Side-chain swaps in a minibinder against a phage Gp138 domain protein

Target, a phage protein Gp138 N-terminal domain-containing protein from Rhodanobacteraceae: MVRRFLADVWTAMPGYIVDFDPATCTATVQLGVQAIVSIPDGSSQNVPITVLPDVPVMFPRGGGCALTFPVRAGDECLVVFGARSCGGWKQSGGSQVQSAPGRMHSLSDGFALLGTSSQPHVIGSLSTTTTQLRSDDGATFVELDPAGQMVHVKAPGGMTIDANVQVNGTVTASQDITSTGGDVKAGSISLKTHVHSGVQSGSSNSGQPV

Starting binder, 71 residues: SEEEKFKRAADIFIEREEAIVEAYKAGDFKEAIRLTRKAIRWLRKRTRFDLMRELLRYNKRLLRYFKRKAA

Modelled complex:
């Protein structure tokens, strides 16, 4: 009796993204496991499910910030089904929204959690000592190393900073440093406009730049 | 018996859902719409079963999806 009751309770199922609508942050999901229904005679049958349409996709989010991903077809996920009807909440975002009577653990009340993977799709070459925000191939990353107390950025395509940069330390570059529209200064001394005092032909050095 | 009626209904439902899956796999969204509408009409007559009510809700959403894909 208890096994039969639990068999009809939809909790969570793995799947993959078929398509994603960024305007609504919803996806069509193909479940990776067939649904099973209990027959009153004690038997069970597998039920083919075509897709789950309009499934909200979760990103890590809070405090006015979010970590978002370019969701692609084929990305694997876990679909978690609501204990009660969520349609009213999905529309309004209110508190204590009334649930539809008798609608529990419904295929229509799923939420998609990205990042779940099958064994063929596990991330390769995972670091076990650092935290990375990385591409799947590991070629591009921002890395936090707590043991070394450092941050490492690897970006073969380059790095752009659209901001002022304050450096409380030294700067070493293996290639050129170019100021395309500005100047480089040591204190008040300009690279572009400094002059030298005390200049005459001879064996002596010039004065310091001014 | 209600048990026998449910068992026969489950067999018919599974056959209909298999046909919808095949139309979807073939990219034939006009046929998928037709078959899904047929399934909805059939399910509406059997809502005394909790499973069939759930499947009715699911197929209504699936129909809207197929209409978007066909457009």
């Amino acid at each position: 009796m208890v096994r039969r009751f639990l068999a009809d309770v939809w909790t969570a199922m793995p799947g993959y993204i078929v398509d994603f609508d960024p305007a609504t942050c919803t996806a069509t999901v193909q479940l990776g496991v067939q649904a099973i229904v209990s027959i009153p005679d004690g038997s069970s049958q597998n039920v083919p499910i075509t897709v789950l349409p309009d499934v909200p996709v979760m990103f890590p989010r809070g405090g006015g910030c979010a970590l978002t991903f370019p969701v692609r077809a084929g990305d694997e996920c876990l679909v978690v089904f609501g204990a009660r009807s969520c349609g009213g909440w999905k529309q309004s975002g209110g508190s204590q929204v009334q649930s539809a009577p008798g609608r529990m653990h419904s295929l229509s009340d799923g939420f998609a959690l990205l990042g779940t993977s099958s064994q063929p799709h596990v991330i390769g070459s995972l670091s076990t000592t650092t935290t990375q925000l990385r591409s799947d191939d590991g070629a591009t990353f921002v890395e936090l190393d707590p043991a070394g107390q450092m941050v490492h950025v690897k970006a073969p395509g380059g790095m752009t900073i659209d901001a002022n940069v304050q450096v409380n330390g030294t700067v070493t570059a293996s290639q050129d440093i170019t100021s395309t529209g500005g100047d480089v200064k040591a204190g008040s001394i300009s690279l572009k406009t400094h002059v030298h005092s005390g200049v005459q032909s001879g064996s002596s050095n010039s004065g310091q730049p001014v | 018996s209600e048990e026998e009626k449910f068992k026969r209904a489950a067999d018919i439902f599974i056959e209909r859902e298999e046909a919808i899956v095949e139309a979807y796999k073939a990219g034939d969204f006009k046929e998928a719409i037709r078959l899904t509408r047929k399934a909805i009409r059939w399910l509406r007559k059997r809502t005394r079963f909790d499973l069939m009510r759930e499947l009715l809700r699911y197929n209504k959403r699936l129909l809207r999806y197929f209409k978007r894909k066909a457009a």

The site combines strands and loops. Binder helix 1 lies along the target stretch from V37 to V51, while helix 3 covers I49 to D54 and reaches D19 and the loop from R103 to S108. All structures and shifts in binding described here are computed, and none has been checked by experiment. Each mutant is compared with the parent sequence, the best design up to that point.

The first mutant is A10->L/Y24->V. Binder A10 only grazes target I39 and Q45, while Y24 rests on target T50 and V51. The pair is predicted to destabilize the complex. L10 reaches target V37 and Q45, but V24 makes no lasting contact, and binder L62 and F66 leave target T50. Losing the aromatic cover there probably outweighs the leucine's gain.

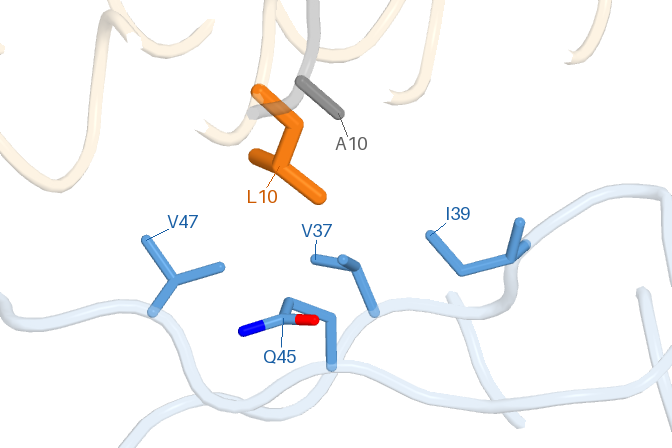
A10->L beside target V37, I39 and Q45, with the old side chain gray, the new one orange and target residues blue. Only one of the repeated predictions is pictured each time, with dashes for its possible hydrogen bonds; a bond that most other predictions lack is treated as absent in the text.

In E3->R/E17->N, E3 lies against target P40 and D41 and hydrogen bonds to the latter's backbone, while E17 skims target P48 and T50. The prediction is a less stable complex. N17 bonds to the backbone of target P48, but R3 hardly reaches P40, so the lost hold at the start of helix 1 may be the cost.

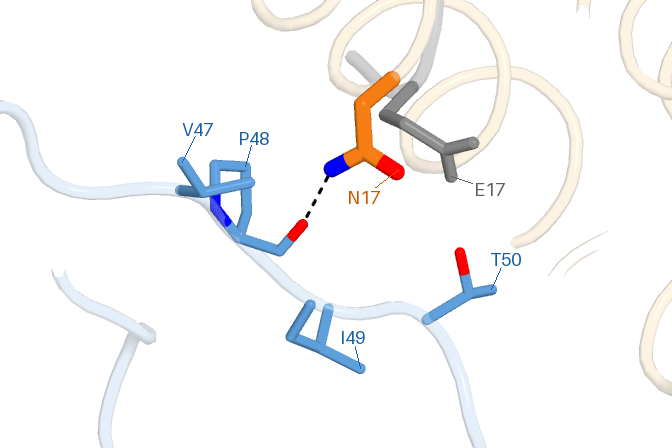
E17->N near target P48 and T50.

V21->L/E54->S changes a valine lying on target P48 and T50 and a glutamate that hydrogen bonds to target S106 and the L107 backbone. Predicted stability is about unchanged. L21 keeps only target T50, and S54 just brushes target S106, suggesting that the glutamate's bonds contribute little overall.

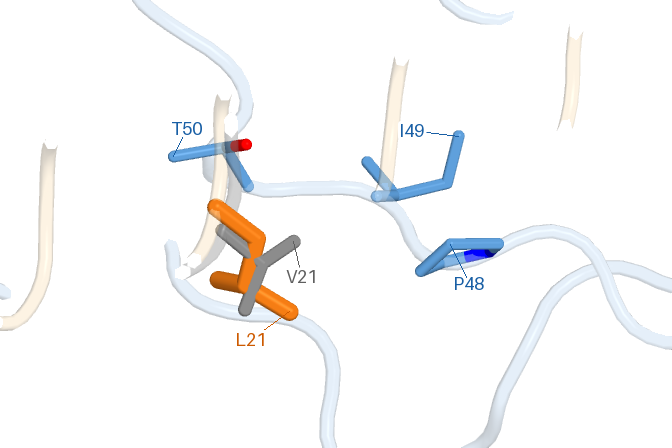
V21->L near target P48, I49 and T50.

In K7->E/R61->K, K7 touches target I39 and forms a salt bridge with D41, while R61 bonds to the target backbone at P53, D54 and S108. The modelled complex is about as stable as before. E7 sits on target I39 and P40, and K61 retains only the S108 bond. The arginine's closeness to positively charged target K90 and R103 may offset its extra bonds.

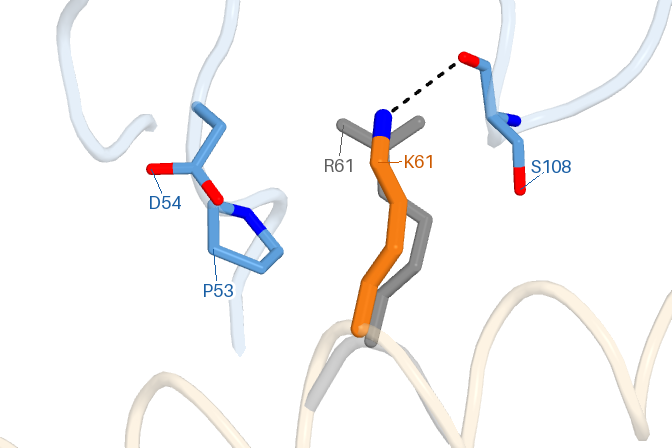
R61->K beside target P53, D54 and S108.

R61->M/F66->L replaces the same backbone-bonding arginine and a phenylalanine resting on target T50. The predicted effect is roughly neutral. M61 lies against target P53 and S108, and L66 has no consistent partner. Neither the arginine's bonds nor the aromatic ring appears essential.

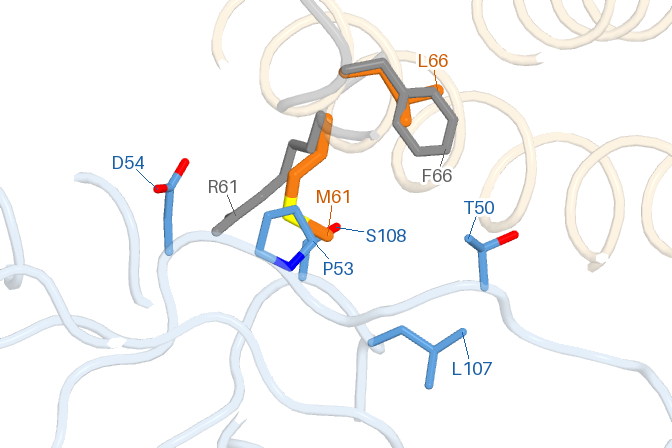
R61->M/F66->L with target T50, P53 and S108.

I14->L/F66->H alters an isoleucine on target Q45 and V47, along with the ring on target T50. It is predicted to destabilize the complex greatly. No reliable binding pose emerges, so contacts cannot explain the result. Either isoleucine's branched shape matters, or position 66 tolerates a polar residue less well than leucine, or both.

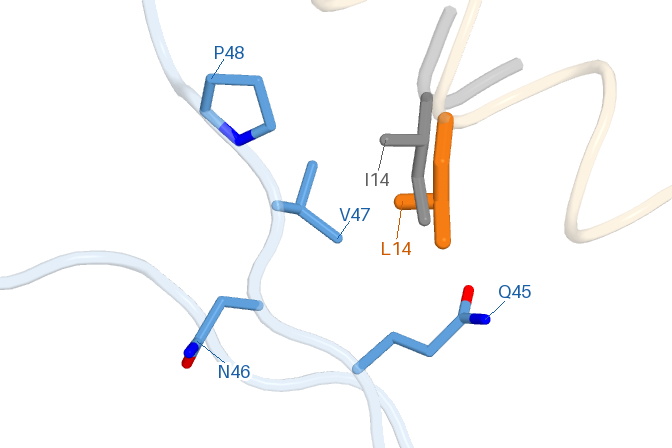
I14->L laid onto the parent's pose, near target Q45 and V47.

V21->Y/E54->L returns to the valine on target P48 and T50 and the glutamate bonded to target S106 and L107. Computed stability hardly moves. Y21 keeps the valine's partners, L54 leans on target R103, and binder R61 loses its bond to target D54. The new packing may make up for the missing bonds.

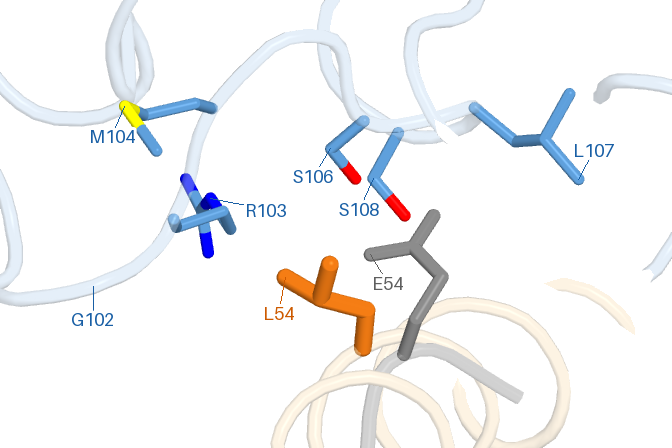
E54->L beside target R103, S106 and L107.

In E18->F/Y58->T, E18 touches target P48, while Y58 nestles among target I49, V51 and L52 and bonds to the T50 and V51 backbone. This mutant is predicted to destabilize the complex, and its placement is uncertain. Threonine is probably too short to reproduce the tyrosine's packing and bonding, though the swap at 18 may also contribute.

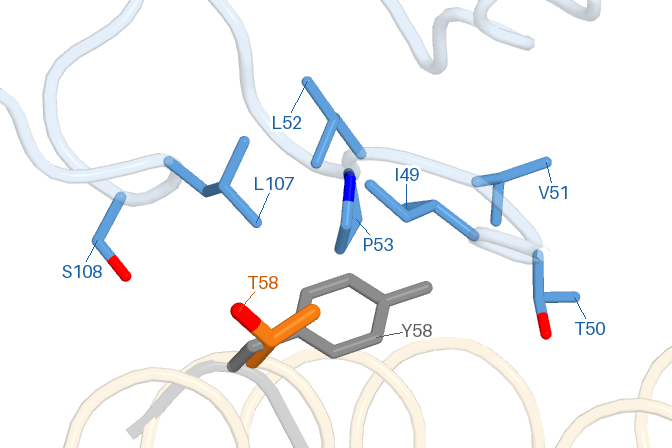
Y58->T among target I49, T50, V51 and L52.

F66->D/R68->K swaps the ring on target T50 and an arginine that forms a salt bridge with target D54. A large destabilization is predicted, with no dependable pose to inspect. Lysine preserves the positive charge, so the aspartate at a formerly hydrophobic position is the likelier cause, but the two are not separated.

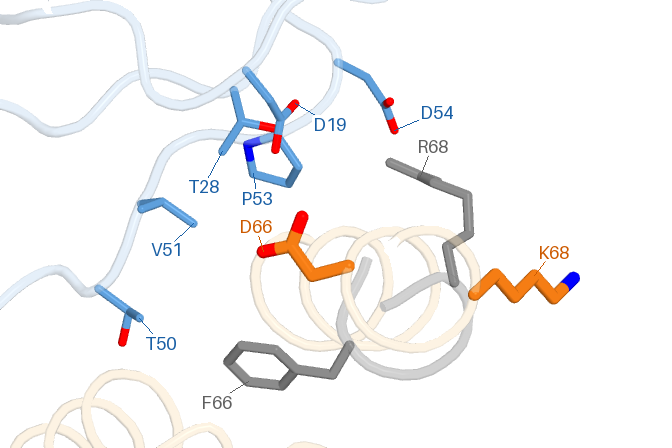
F66->D/R68->K laid onto the parent's pose, near target T50 and D54.

V21->M/R61->K changes the valine on target P48 and T50 and the arginine bonded to target P53, D54 and S108. It is predicted to stabilize the complex and becomes the parent sequence. M21 lies on target P48 and I49, K61 only skims the arginine's partners, and binder F66 slips off target T50. Flexible methionine may fit this loop better than leucine or tyrosine. R61->K was neutral alongside K7->E, but neither swap is tested alone.

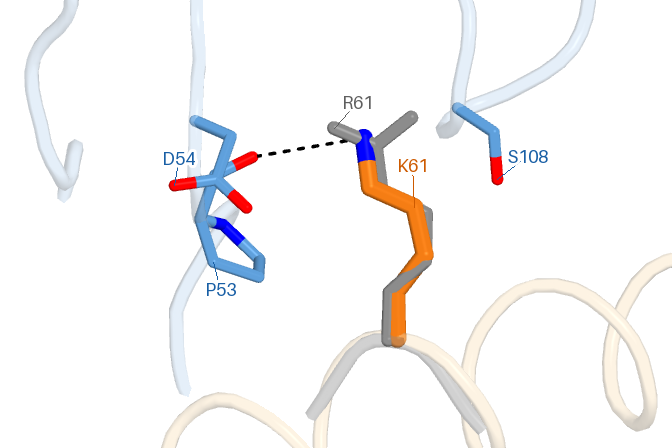
R61->K near target P53, D54 and S108.

In K7->M/E54->K, K7 rests on target I39 and E54 bonds to target S106 and L107. The swaps are predicted to destabilize the complex. M7 keeps its contact, while K54 bonds instead to the target M104 backbone. Since serine and leucine were tolerated at 54, a positive charge near target R103 is a plausible penalty.

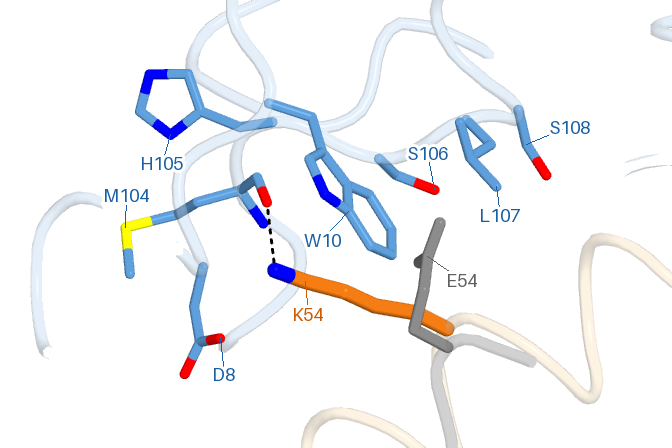
E54->K beside target M104, S106 and L107.

A10->L/F13->L replaces an alanine that scarcely reaches target I39 and a phenylalanine lying on target V47. The complex is predicted to be stabilized, and both swaps join the parent sequence. L10 fits against target V37, I39 and Q45, whereas L13 makes no regular contact. Binder F6 leaves target I39, and binder D11 loses its bond to target Q45. Filling this largely hydrophobic patch probably helps, which would implicate Y24->V in the first mutant, although L10 may also need the smaller neighbour at 13.

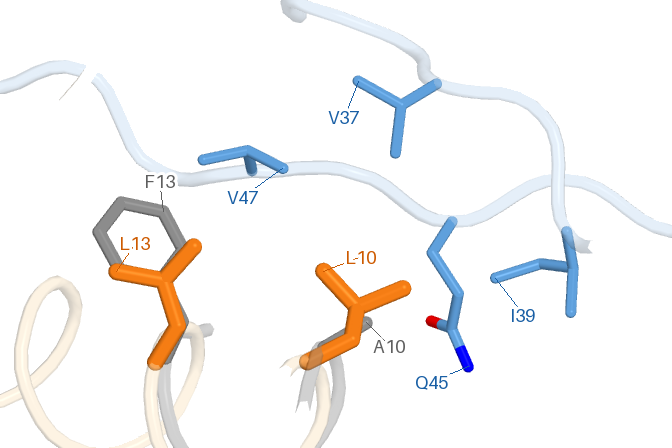
A10->L/F13->L with target V37, I39, Q45 and V47.

In M21->Q/L62->N, M21 covers target P48 and I49, and L62 lightly touches target T50, V51 and P53. Predicted stability falls. Q21 bonds to the target I49 backbone, and N62 bonds to the target V51 backbone and meets P53, but binder Y58 loses its packing and bond at V51. The new polar contacts seem a poor exchange for these and for the hydrophobic side chains.

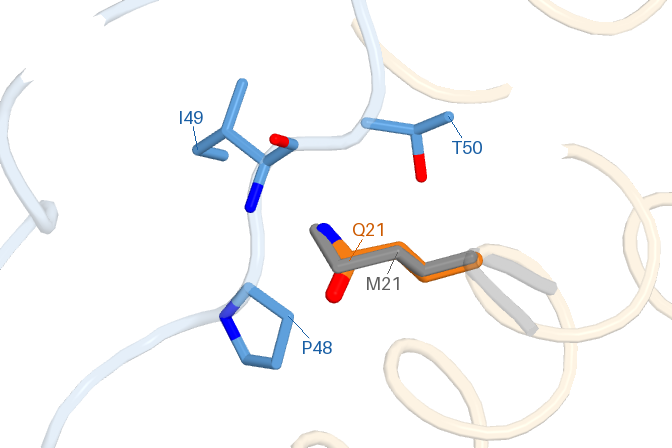
M21->Q beside target P48, I49 and T50.

L55->F/K69->R changes two residues with faint contacts, L55 to target V47 and I49, and K69 to target D19. The complex is predicted to be about equally stable, so neither swap is kept. F55 settles on target V47, I49 and L107, while R69 stays peripheral. The contacts do not explain why the extra packing brings no gain.

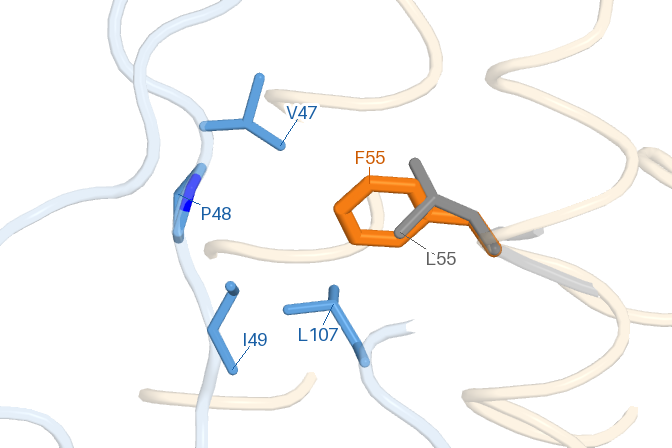
L55->F among target V47, I49 and L107.

F6->R/E54->A replaces a ring resting on target P40 and the glutamate bonded to target S106 and L107. Destabilization is predicted. R6 only glances off target P40, and A54 has no stable contact. Because other uncharged residues were tolerated at 54, losing the ring against the proline is the likelier reason.

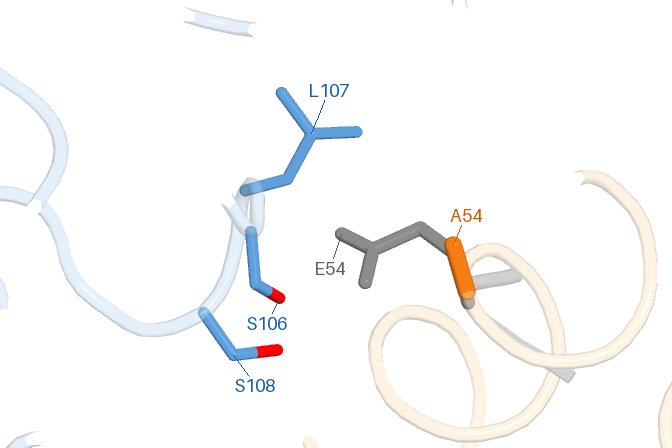
E54->A near target S106, L107 and S108.

In F66->S/R68->M, F66 now only brushes target T50, while R68 pairs with target D54. The mutant is predicted to destabilize the complex severely and cannot be placed with confidence. Methionine cannot form the salt bridge, and serine may weaken hydrophobic packing within the binder itself.

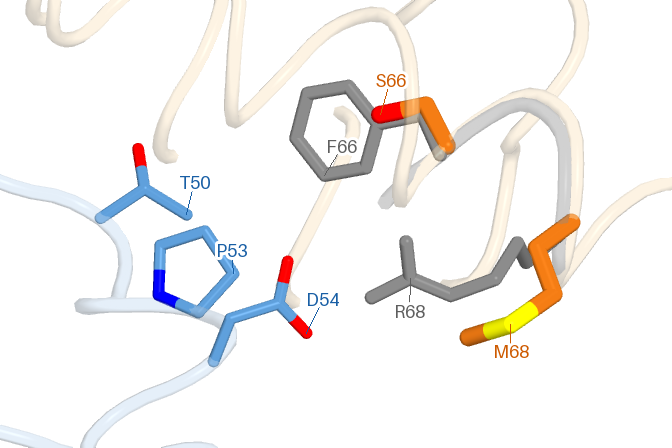
F66->S/R68->M laid onto the parent's pose, near target T50, P53 and D54.

The best design carries A10->L/F13->L/V21->M/R61->K and is predicted to form a far more stable complex than the starting binder, with a confidently modelled interface: SEEEKFKRALDILIEREEAIMEAYKAGDFKEAIRLTRKAIRWLRKRTRFDLMRELLRYNKKLLRYFKRKAA

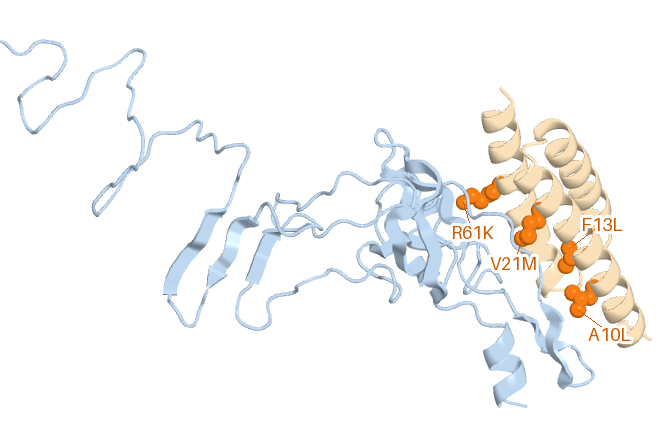
The whole complex, with the target pale blue, the binder pale orange and the side chains changed by A10->L/F13->L/V21->M/R61->K as orange spheres.

Against this target, the predictions favor a hydrophobic face on binder helix 1: F6 on target P40, L10 on V37 and I39, I14 on Q45 and P48, M21 on P48 and I49, and Y24 on T50 and V51. On helix 3 they favor tyrosine at 58, which both packs against and bonds to the target's I49 to L52 loop, a hydrophobic residue at 66, and arginine at 68 opposite target D54. Binder Y65 also carries contacts, to target D19, T28, V51 and P53, but is never varied. Binder positions 54 and 61 accept several side chains.

Because the swaps come in pairs, the cautions are inferences. The predictions argue against arginine at binder position 3 or 6, lysine at 54, small replacements for the tyrosines at 24 and 58, and polar residues at 21 and 62. They argue most strongly against a polar residue at 66 combined with a change at 14 or 68.